The target is a bacterial protein containing a DUF3237 domain, and the sequence shown may be just one domain of it.

Target sequence: MPIELIPLCKAEAVLAPPMPVRDPYGSTLLIFEVESISVEGERIRAELAGQASADWMRLSPDMIGTLDVRVTLKTHDGALIYGEYRGRVNTVEGDPDVSAVVFAAPLFSTSDARYEWLNRIQVIAKGLVSADSRRLNYEMYEVR

The site is a largely hydrophobic patch of strands, including L30, F32, M57, L59, M63 and V89, bordered by loops carrying charged residues such as R22, D62 and D97.

The starting design is an 84-residue minibinder that meets this site with helices 1 and 3: SGDTEEERRERRQRMRQLGFPLLLARAVIEEERRYFKRQNPGADDDDEEDEKKLKASLGPDVLKLYNTLMAFEKEYEELEAAEQ

Predicted structure:
Amino acid sequence: MPIELIPLCKAEAVLAPPMPVRDPYGSTLLIFEVESISVEGERIRAELAGQASADWMRLSPDMIGTLDVRVTLKTHDGALIYGEYRGRVNTVEGDPDVSAVVFAAPLFSTSDARYEWLNRIQVIAKGLVSADSRRLNYEMYEVR
Amino acid sequence: SGDTEEERRERRQRMRQLGFPLLLARAVIEEERRYFKRQNPGADDDDEEDEKKLKASLGPDVLKLYNTLMAFEKEYEELEAAEQ
Repeated sequence: MPIELIPLCKAEAVLAPPMPVRDPYGSTLLIFEVESISVEGERIRAELAGQASADWMRLSPDMIGTLDVRVTLKTHDGALIYGEYRGRVNTVEGDPDVSAVVFAAPLFSTSDARYEWLNRIQVIAKGLVSADSRRLNYEMYEVR
Repeated sequence: SGDTEEERRERRQRMRQLGFPLLLARAVIEEERRYFKRQNPGADDDDEEDEKKLKASLGPDVLKLYNTLMAFEKEYEELEAAEQ
């Protein structure tokens, strides 16, 4: 039975520079605070809410990043949506405007009746990191 | 065993496209250098013996990252020199 991917939204995030934290017991931790998020889609329009959103990324010895993200969004009509996800950051070839590719599987949560359908779906995202490493652009899809 | 000019161009392009992962690796190693200097006042990044001590102080995962980063930077410097 094949998987279907239904367009959900596009998101652009602007990230602060990484804050490295030494971890003598494991992979090196890099923390990215989120400066802004813009989400645009047919069913969702939202932006960053609050100041608690960040990525607690681990970097492997082979330069593979493992994302650990928590984000809060506020829709244009006032709903709060919580998102969390894991994923991978890897190198990319063949495009000078892109410095990395990201694959992630977000889970979203909300208690607002207009958006409660988000609680029941699985999302898959592909993201591209800009050449200057400041912007991350996702295309997100609902898995069916 | 000499690389062609086309092969060198392709390696330079590959090095540039590793920008974000290399930026992350550099951030990690820069934090290790800051920690090393706090533990060894007077240490100098340009001093070969201090660099050996830094490298010896790294845990195995960070050491692998350090070696990978230094190899990329050395290859990039060699490619730049070849353009002369």

All structures, and the effects of every sequence change, are computed predictions rather than measurements. Each mutant is made from and compared with the current lead, the best design up to that point.

## Positions 13 and 70

Problem: What happens when the binder changes Q to R at position 13 (helix 1) and M to K at position 70 (helix 3)?

Solution: Predicted binding is much stronger, and both replacements are kept. Binder Q13 only grazes target P96, whereas the longer arginine rests against it and hydrogen-bonds to its backbone. Binder R16 also gains a salt bridge to target D97. Position 70 has no stable contact either way, so better anchoring of this loop is the likely reason, though neither replacement is tested alone.

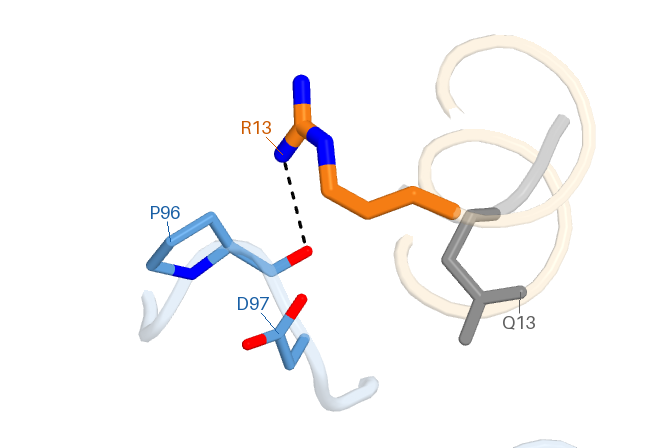
Q to R at position 13 near target P96 and D97, with the old binder overlaid on the new pose (old side chain gray, new orange, target residues blue). The close-ups each come from a single predicted structure, whose polar contacts are dashed; the text counts only contacts that most of the models share.

## Positions 20 and 28

Problem: How does helix 1 respond to F to I at position 20 and V to L at position 28?

Solution: Predicted binding is much weaker, and the mutant cannot be placed reliably. In the current lead, binder F20 nestles among target F32, V89, A100 and V129, while binder V28 meets target T28 and L30. Both replacements are hydrophobic, suggesting that shape matters too.

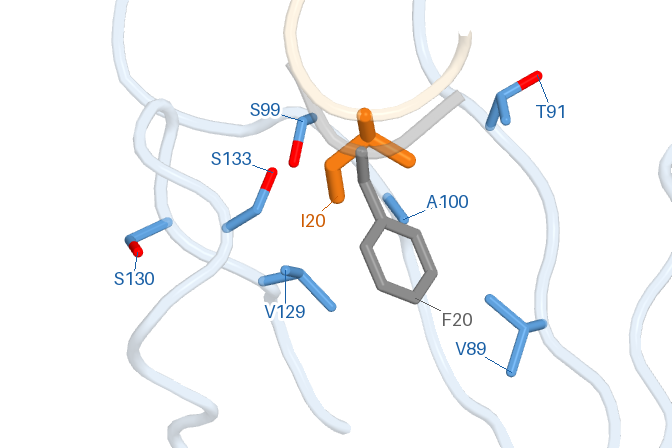
F to I at position 20, with target V89, S99, A100 and V129.

## Positions 24 and 62

Problem: What follows from L to V at position 24 (helix 1) and V to I at position 62 (helix 3)?

Solution: Predicted binding is improved, making this mutant the current lead. The smaller binder V24 keeps target L30 and L59 but gives up F32, M57 and M63. Binder I62 reaches target G26, where valine has no lasting contact. The helices may settle more comfortably, but the credit cannot be divided between the replacements.

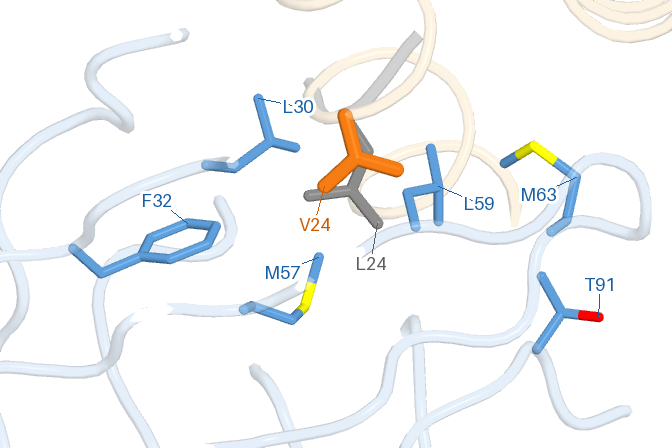
L to V at position 24, with target L30, F32, M57, L59 and M63.

## Positions 61 and 65

Problem: What do D to E at position 61 and L to M at position 65 do in helix 3?

Solution: They sharply reduce predicted binding. Binder residue 61 moves from target P61 to D62, bringing two acids together. Methionine retains only target M63 of the three residues leucine touches. The binder shifts, and its R16 loses the salt bridge to target D97.

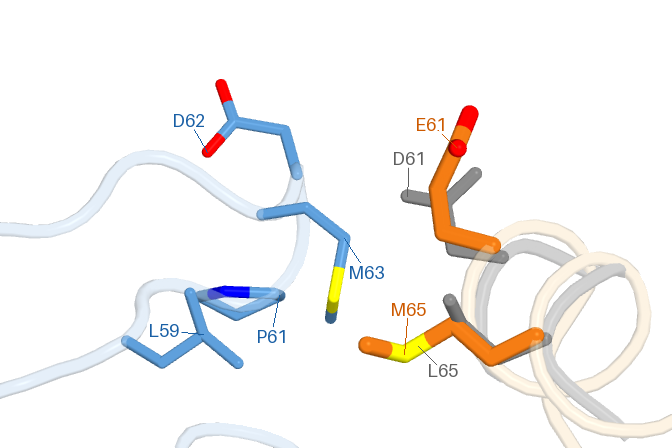
L to M at position 65 and D to E at position 61 near target L59, P61, D62 and M63, with the old binder overlaid on the new pose.

## Positions 16 and 64

Problem: How does the binder fare with R to H at position 16 (helix 1) and K to E at position 64 (helix 3)?

Solution: It is less likely to bind, by the model. Binder H16 still touches target A131, and binder E64 target P61, but the salt bridges to target D97 and D62 disappear. These acidic loops probably favor positive partners.

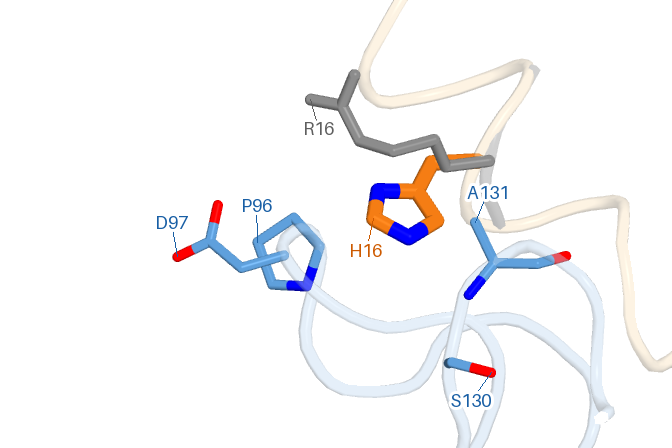
R to H at position 16, with target P96, D97 and A131.

## Positions 28 and 64

Problem: What comes of V to H at position 28 and K to H at position 64?

Solution: Predicted binding falls steeply, leaving no dependable model of the complex. Histidine may be too bulky and polar for valine's place against target S27, T28 and L30. Being mostly neutral, it is also an unlikely substitute for lysine opposite target D62.

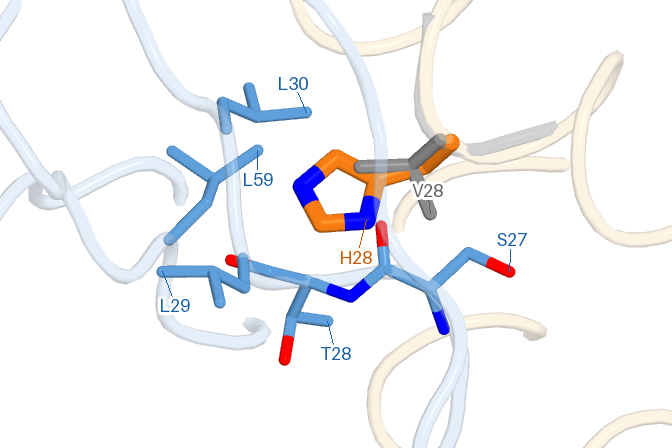
V to H at position 28 near target S27, T28 and L30, with the mutant overlaid on the earlier pose.

## Positions 16 and 35

Problem: What is the effect of R to Q at position 16 and Y to R at position 35, both in helix 1?

Solution: Predicted binding is far weaker. Glutamine loses arginine's links to target D97 and the P96 backbone. At binder position 35, a positive side chain replaces the ring lying against target R22, probably adding repulsion.

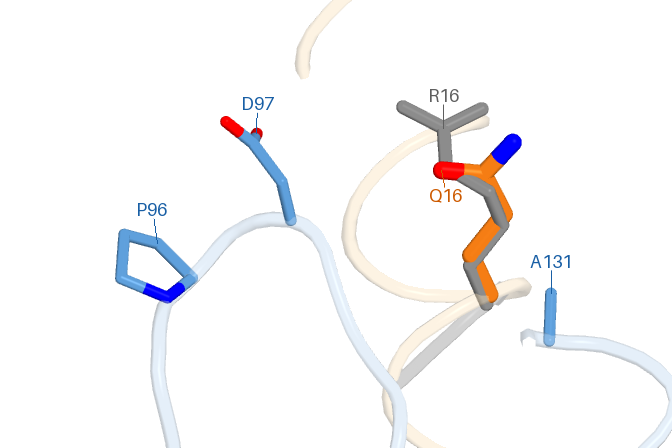
R to Q at position 16, with target P96, D97 and A131.

## Positions 21 and 32

Problem: What if helix 1 takes P to H at position 21 and E to A at position 32?

Solution: Predicted binding is greatly reduced. Histidine keeps proline's contact with target T91, adds a hydrogen bond to it and reaches target M63. Alanine, however, forfeits glutamate's salt bridge to target R22 and hydrogen bonds to target S27, a loss that may outweigh those gains.

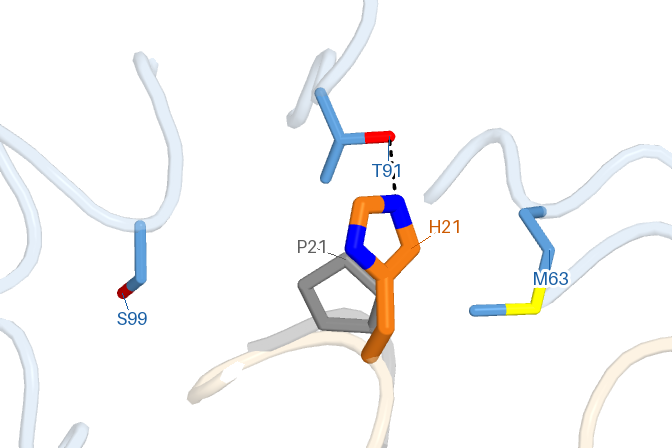
P to H at position 21, with target M63, T91 and S99.

## Positions 20 and 35

Problem: How do F to I at position 20 and Y to A at position 35 compare with the current lead?

Solution: By the model, this mutant is far less likely to bind, and its placement is uncertain. Two aromatic rings go, one from beside target M57 and V89, the other from target R22. Both mutants with binder I20 fare badly, which casts suspicion on it without isolating it.

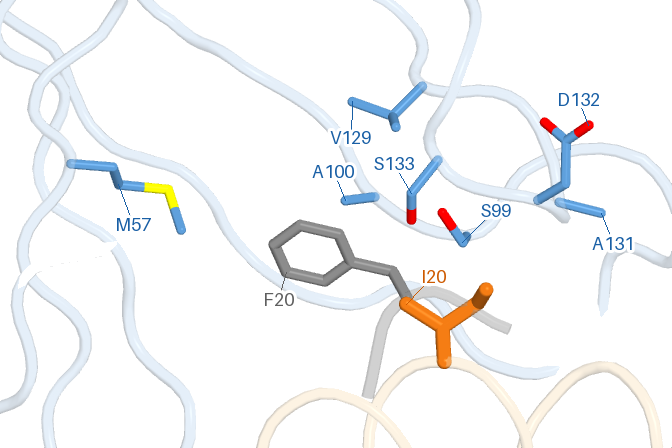
F to I at position 20, with target M57, S99, A100 and S133.

## Positions 20 and 28 revisited

Problem: What about F to L at position 20 with V to Y at position 28?

Solution: Predicted binding is much weaker, with no trustworthy arrangement to inspect. Leucine may underfill the ring's space by target M57 and V89, while tyrosine may crowd valine's spot against target T28 and L30.

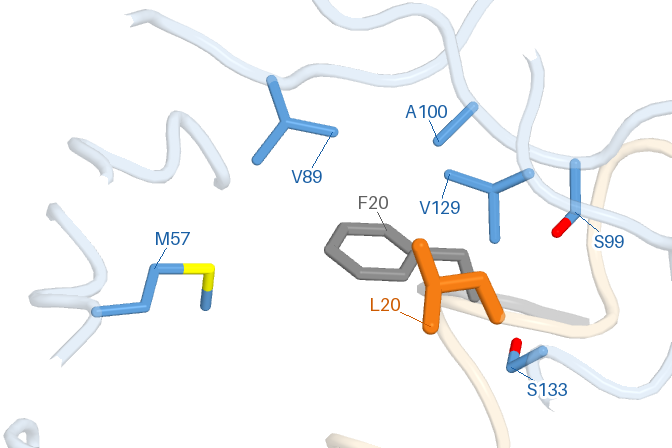
F to L at position 20 near target M57, V89 and A100, with the mutant overlaid on the earlier pose.

## Positions 16 and 17

Problem: What results from R to Y at position 16 and Q to F at position 17, neighbors in helix 1?

Solution: Predicted binding is reduced. Phenylalanine lies against target T91, V92 and E93, a loop that glutamine only skims. Tyrosine touches target P96, D97 and A131 but cannot form arginine's salt bridge. Extra packing apparently does not replace that charge pairing.

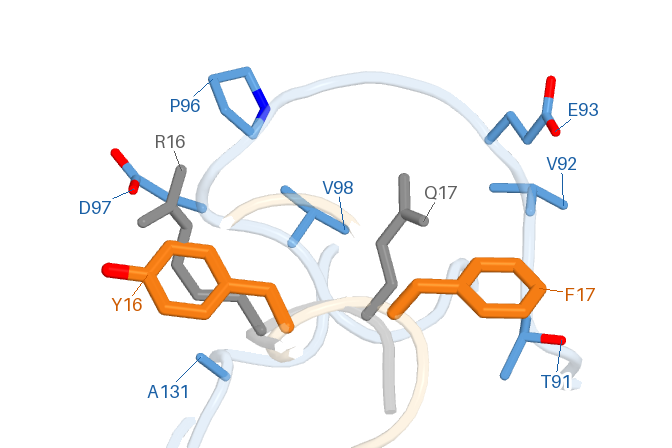
R to Y at position 16 and Q to F at position 17, with target T91, V92, E93, P96 and D97.

## Positions 20 and 31

Problem: Where do F to Y at position 20 and E to F at position 31, both in helix 1, leave the design?

Solution: Its predicted binding drops sharply, and no clear docking emerges. Tyrosine adds a hydroxyl that may be hard to bury near target M57 and V89. Replacing binder E31 puts a large nonpolar ring where glutamate meets target P20 and S27. Either could be responsible.

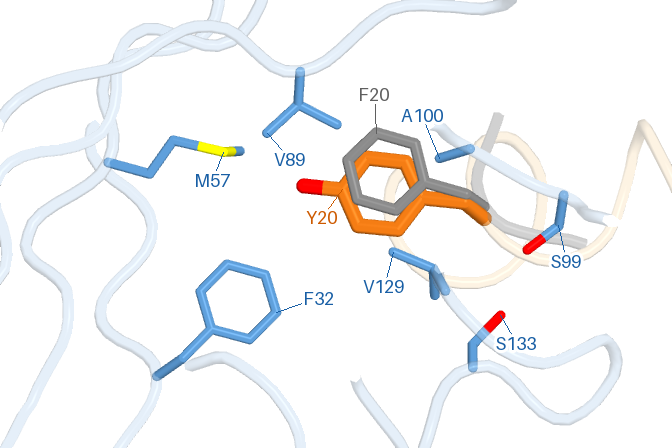
F to Y at position 20, with target F32, M57, V89 and A100.

## Positions 17 and 65

Problem: What happens with Q to D at position 17 and L to F at position 65?

Solution: The model finds binding much less likely and cannot position the binder with confidence. Aspartate could be repelled by target E93 and D95, which glutamine brushes. Phenylalanine may not fit leucine's space among target L59, P61 and M63.

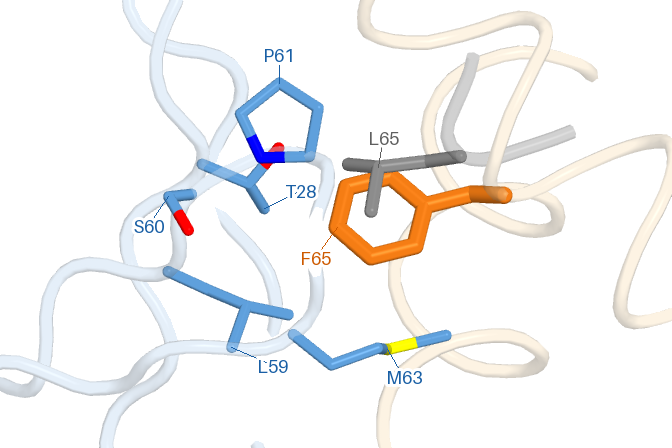
L to F at position 65, with target L59, P61 and M63.

## Positions 23 and 72

Problem: How do L to A at position 23 (helix 1) and F to E at position 72 (helix 3) play out?

Solution: Predicted binding is far weaker, and the complex is poorly defined. Alanine is probably too short to keep leucine's contact with target P18. Binder F72 scarcely meets target M63, so any harm from glutamate might instead involve the binder's own fold.

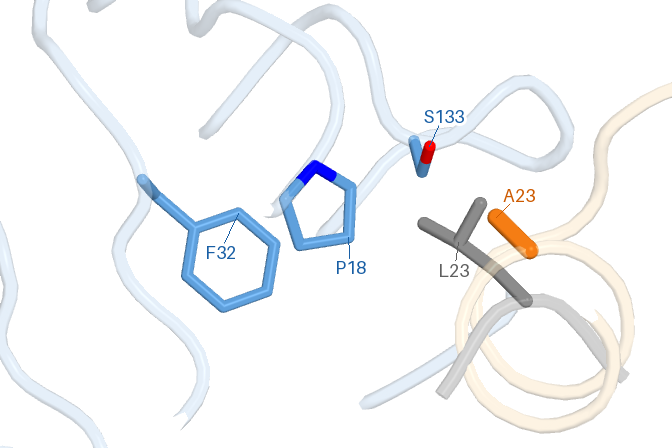
L to A at position 23, with target P18, F32 and S133.

## Positions 17 and 65 revisited

Problem: What do Q to M at position 17 and L to M at position 65 bring?

Solution: They bring a large loss in predicted binding, with no reliable pose. Binder Q17 makes only glancing contacts, whereas binder L65 sits against target L59, P61 and M63. Both mutants with M65 do poorly, hinting that branched leucine fits better than flexible methionine.

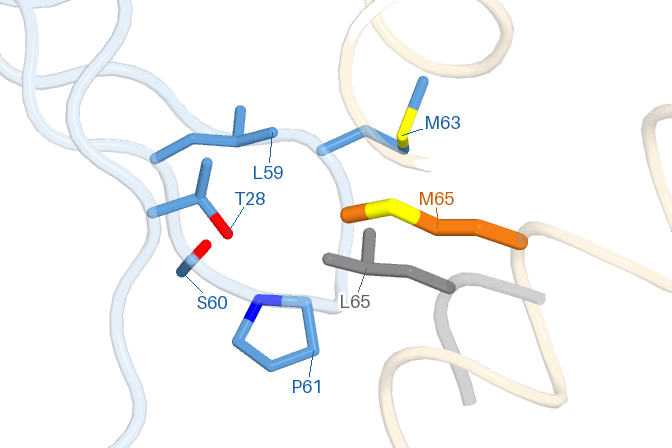
L to M at position 65, with target L59, P61 and M63.

## Positions 31 and 65

Problem: What is the outcome of E to T at position 31 and L to G at position 65?

Solution: Predicted binding is greatly reduced. Threonine touches target R22 instead of P20 and S27. Glycine loses nearly all of leucine's packing, just brushing target P61, and may also loosen helix 3.

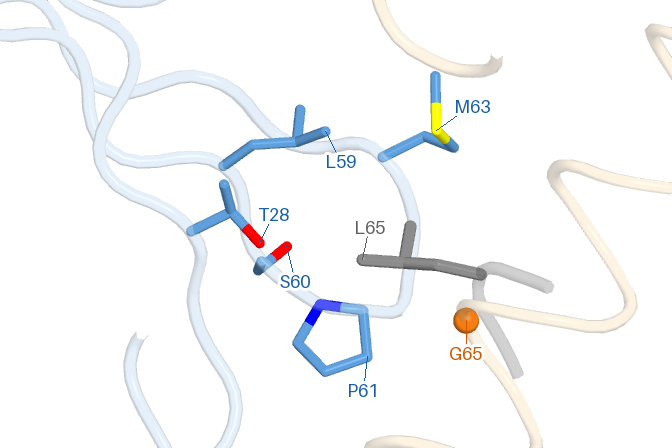
L to G at position 65, with target L59, P61 and M63.

## Positions 27 and 64

Problem: How does the design respond to A to K at position 27 (helix 1) and K to R at position 64?

Solution: It is much less likely to bind, by the model. Binder K27 rests on target P18, which alanine only grazes, and binder R64 preserves the salt bridge to target D62. These local contacts do not explain the drop, though binder V28, E31 and E32 each lose a contact with target S27.

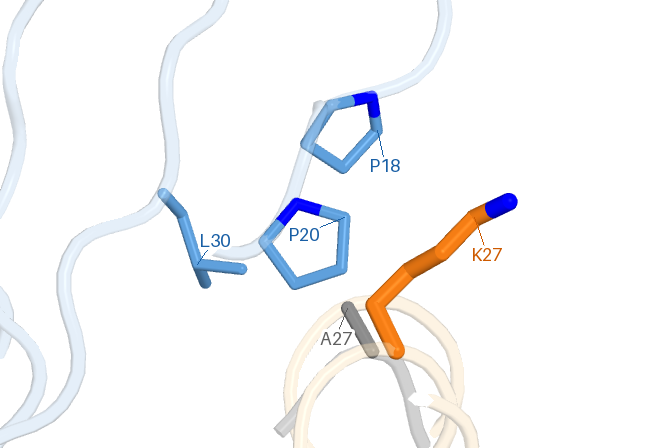
A to K at position 27, with target P18, P20 and L30.

## Positions 32 and 35

Problem: What follows from E to A at position 32 and Y to V at position 35?

Solution: Predicted binding is much weaker. Alanine loses the salt bridge to target R22 and the hydrogen bonds to target S27, while valine lacks tyrosine's hold on R22. A new salt bridge from binder R13 to target D97 apparently cannot compensate.

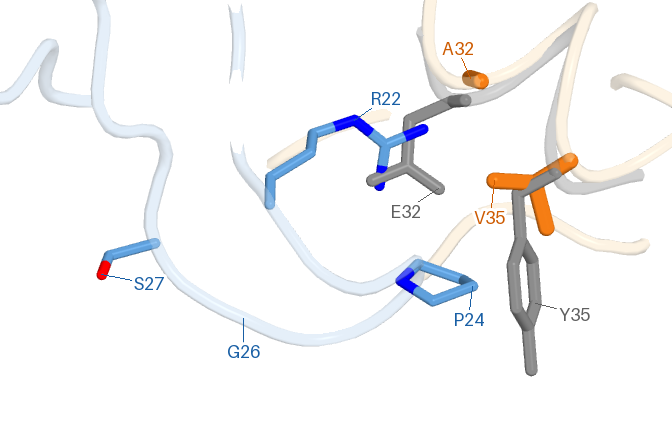
E to A at position 32 and Y to V at position 35, with target R22 and S27.

## What the predictions favor

The best design carries Q to R at position 13, L to V at position 24, V to I at position 62 and M to K at position 70. Its interface is confidently modelled, and its predicted binding is much stronger than the starting design's.

Final sequence: SGDTEEERRERRRRMRQLGFPLLVARAVIEEERRYFKRQNPGADDDDEEDEKKLKASLGPDILKLYNTLKAFEKEYEELEAAEQ

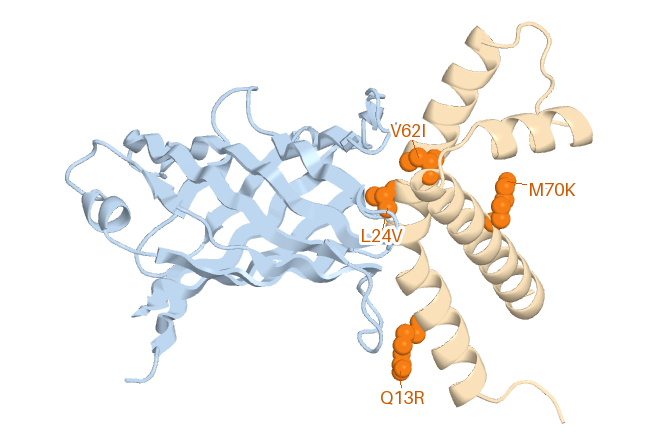
The final complex, with the target pale blue, the binder pale orange and side chains that differ from the start as orange spheres.

Because replacements come in pairs, preferences at single positions are inferences. At the center, the predictions favor closely fitted hydrophobic side chains on the binder: phenylalanine at 20 against target M57 and V89, valines at 24 and 28 over target L30, leucine at 23 on target P18, and leucine at 65 among target L59, P61 and M63.

Around the rim, they favor complementary polar groups: arginines at 13 and 16 for target P96 and D97, lysine at 64 for target D62, and glutamate at 32 for target R22 and S27, with tyrosine at 35 against R22. They argue against reshaping binder positions 20 and 65, enlarging position 28, removing the rim's salt bridges, or placing like charges beside the target's loops.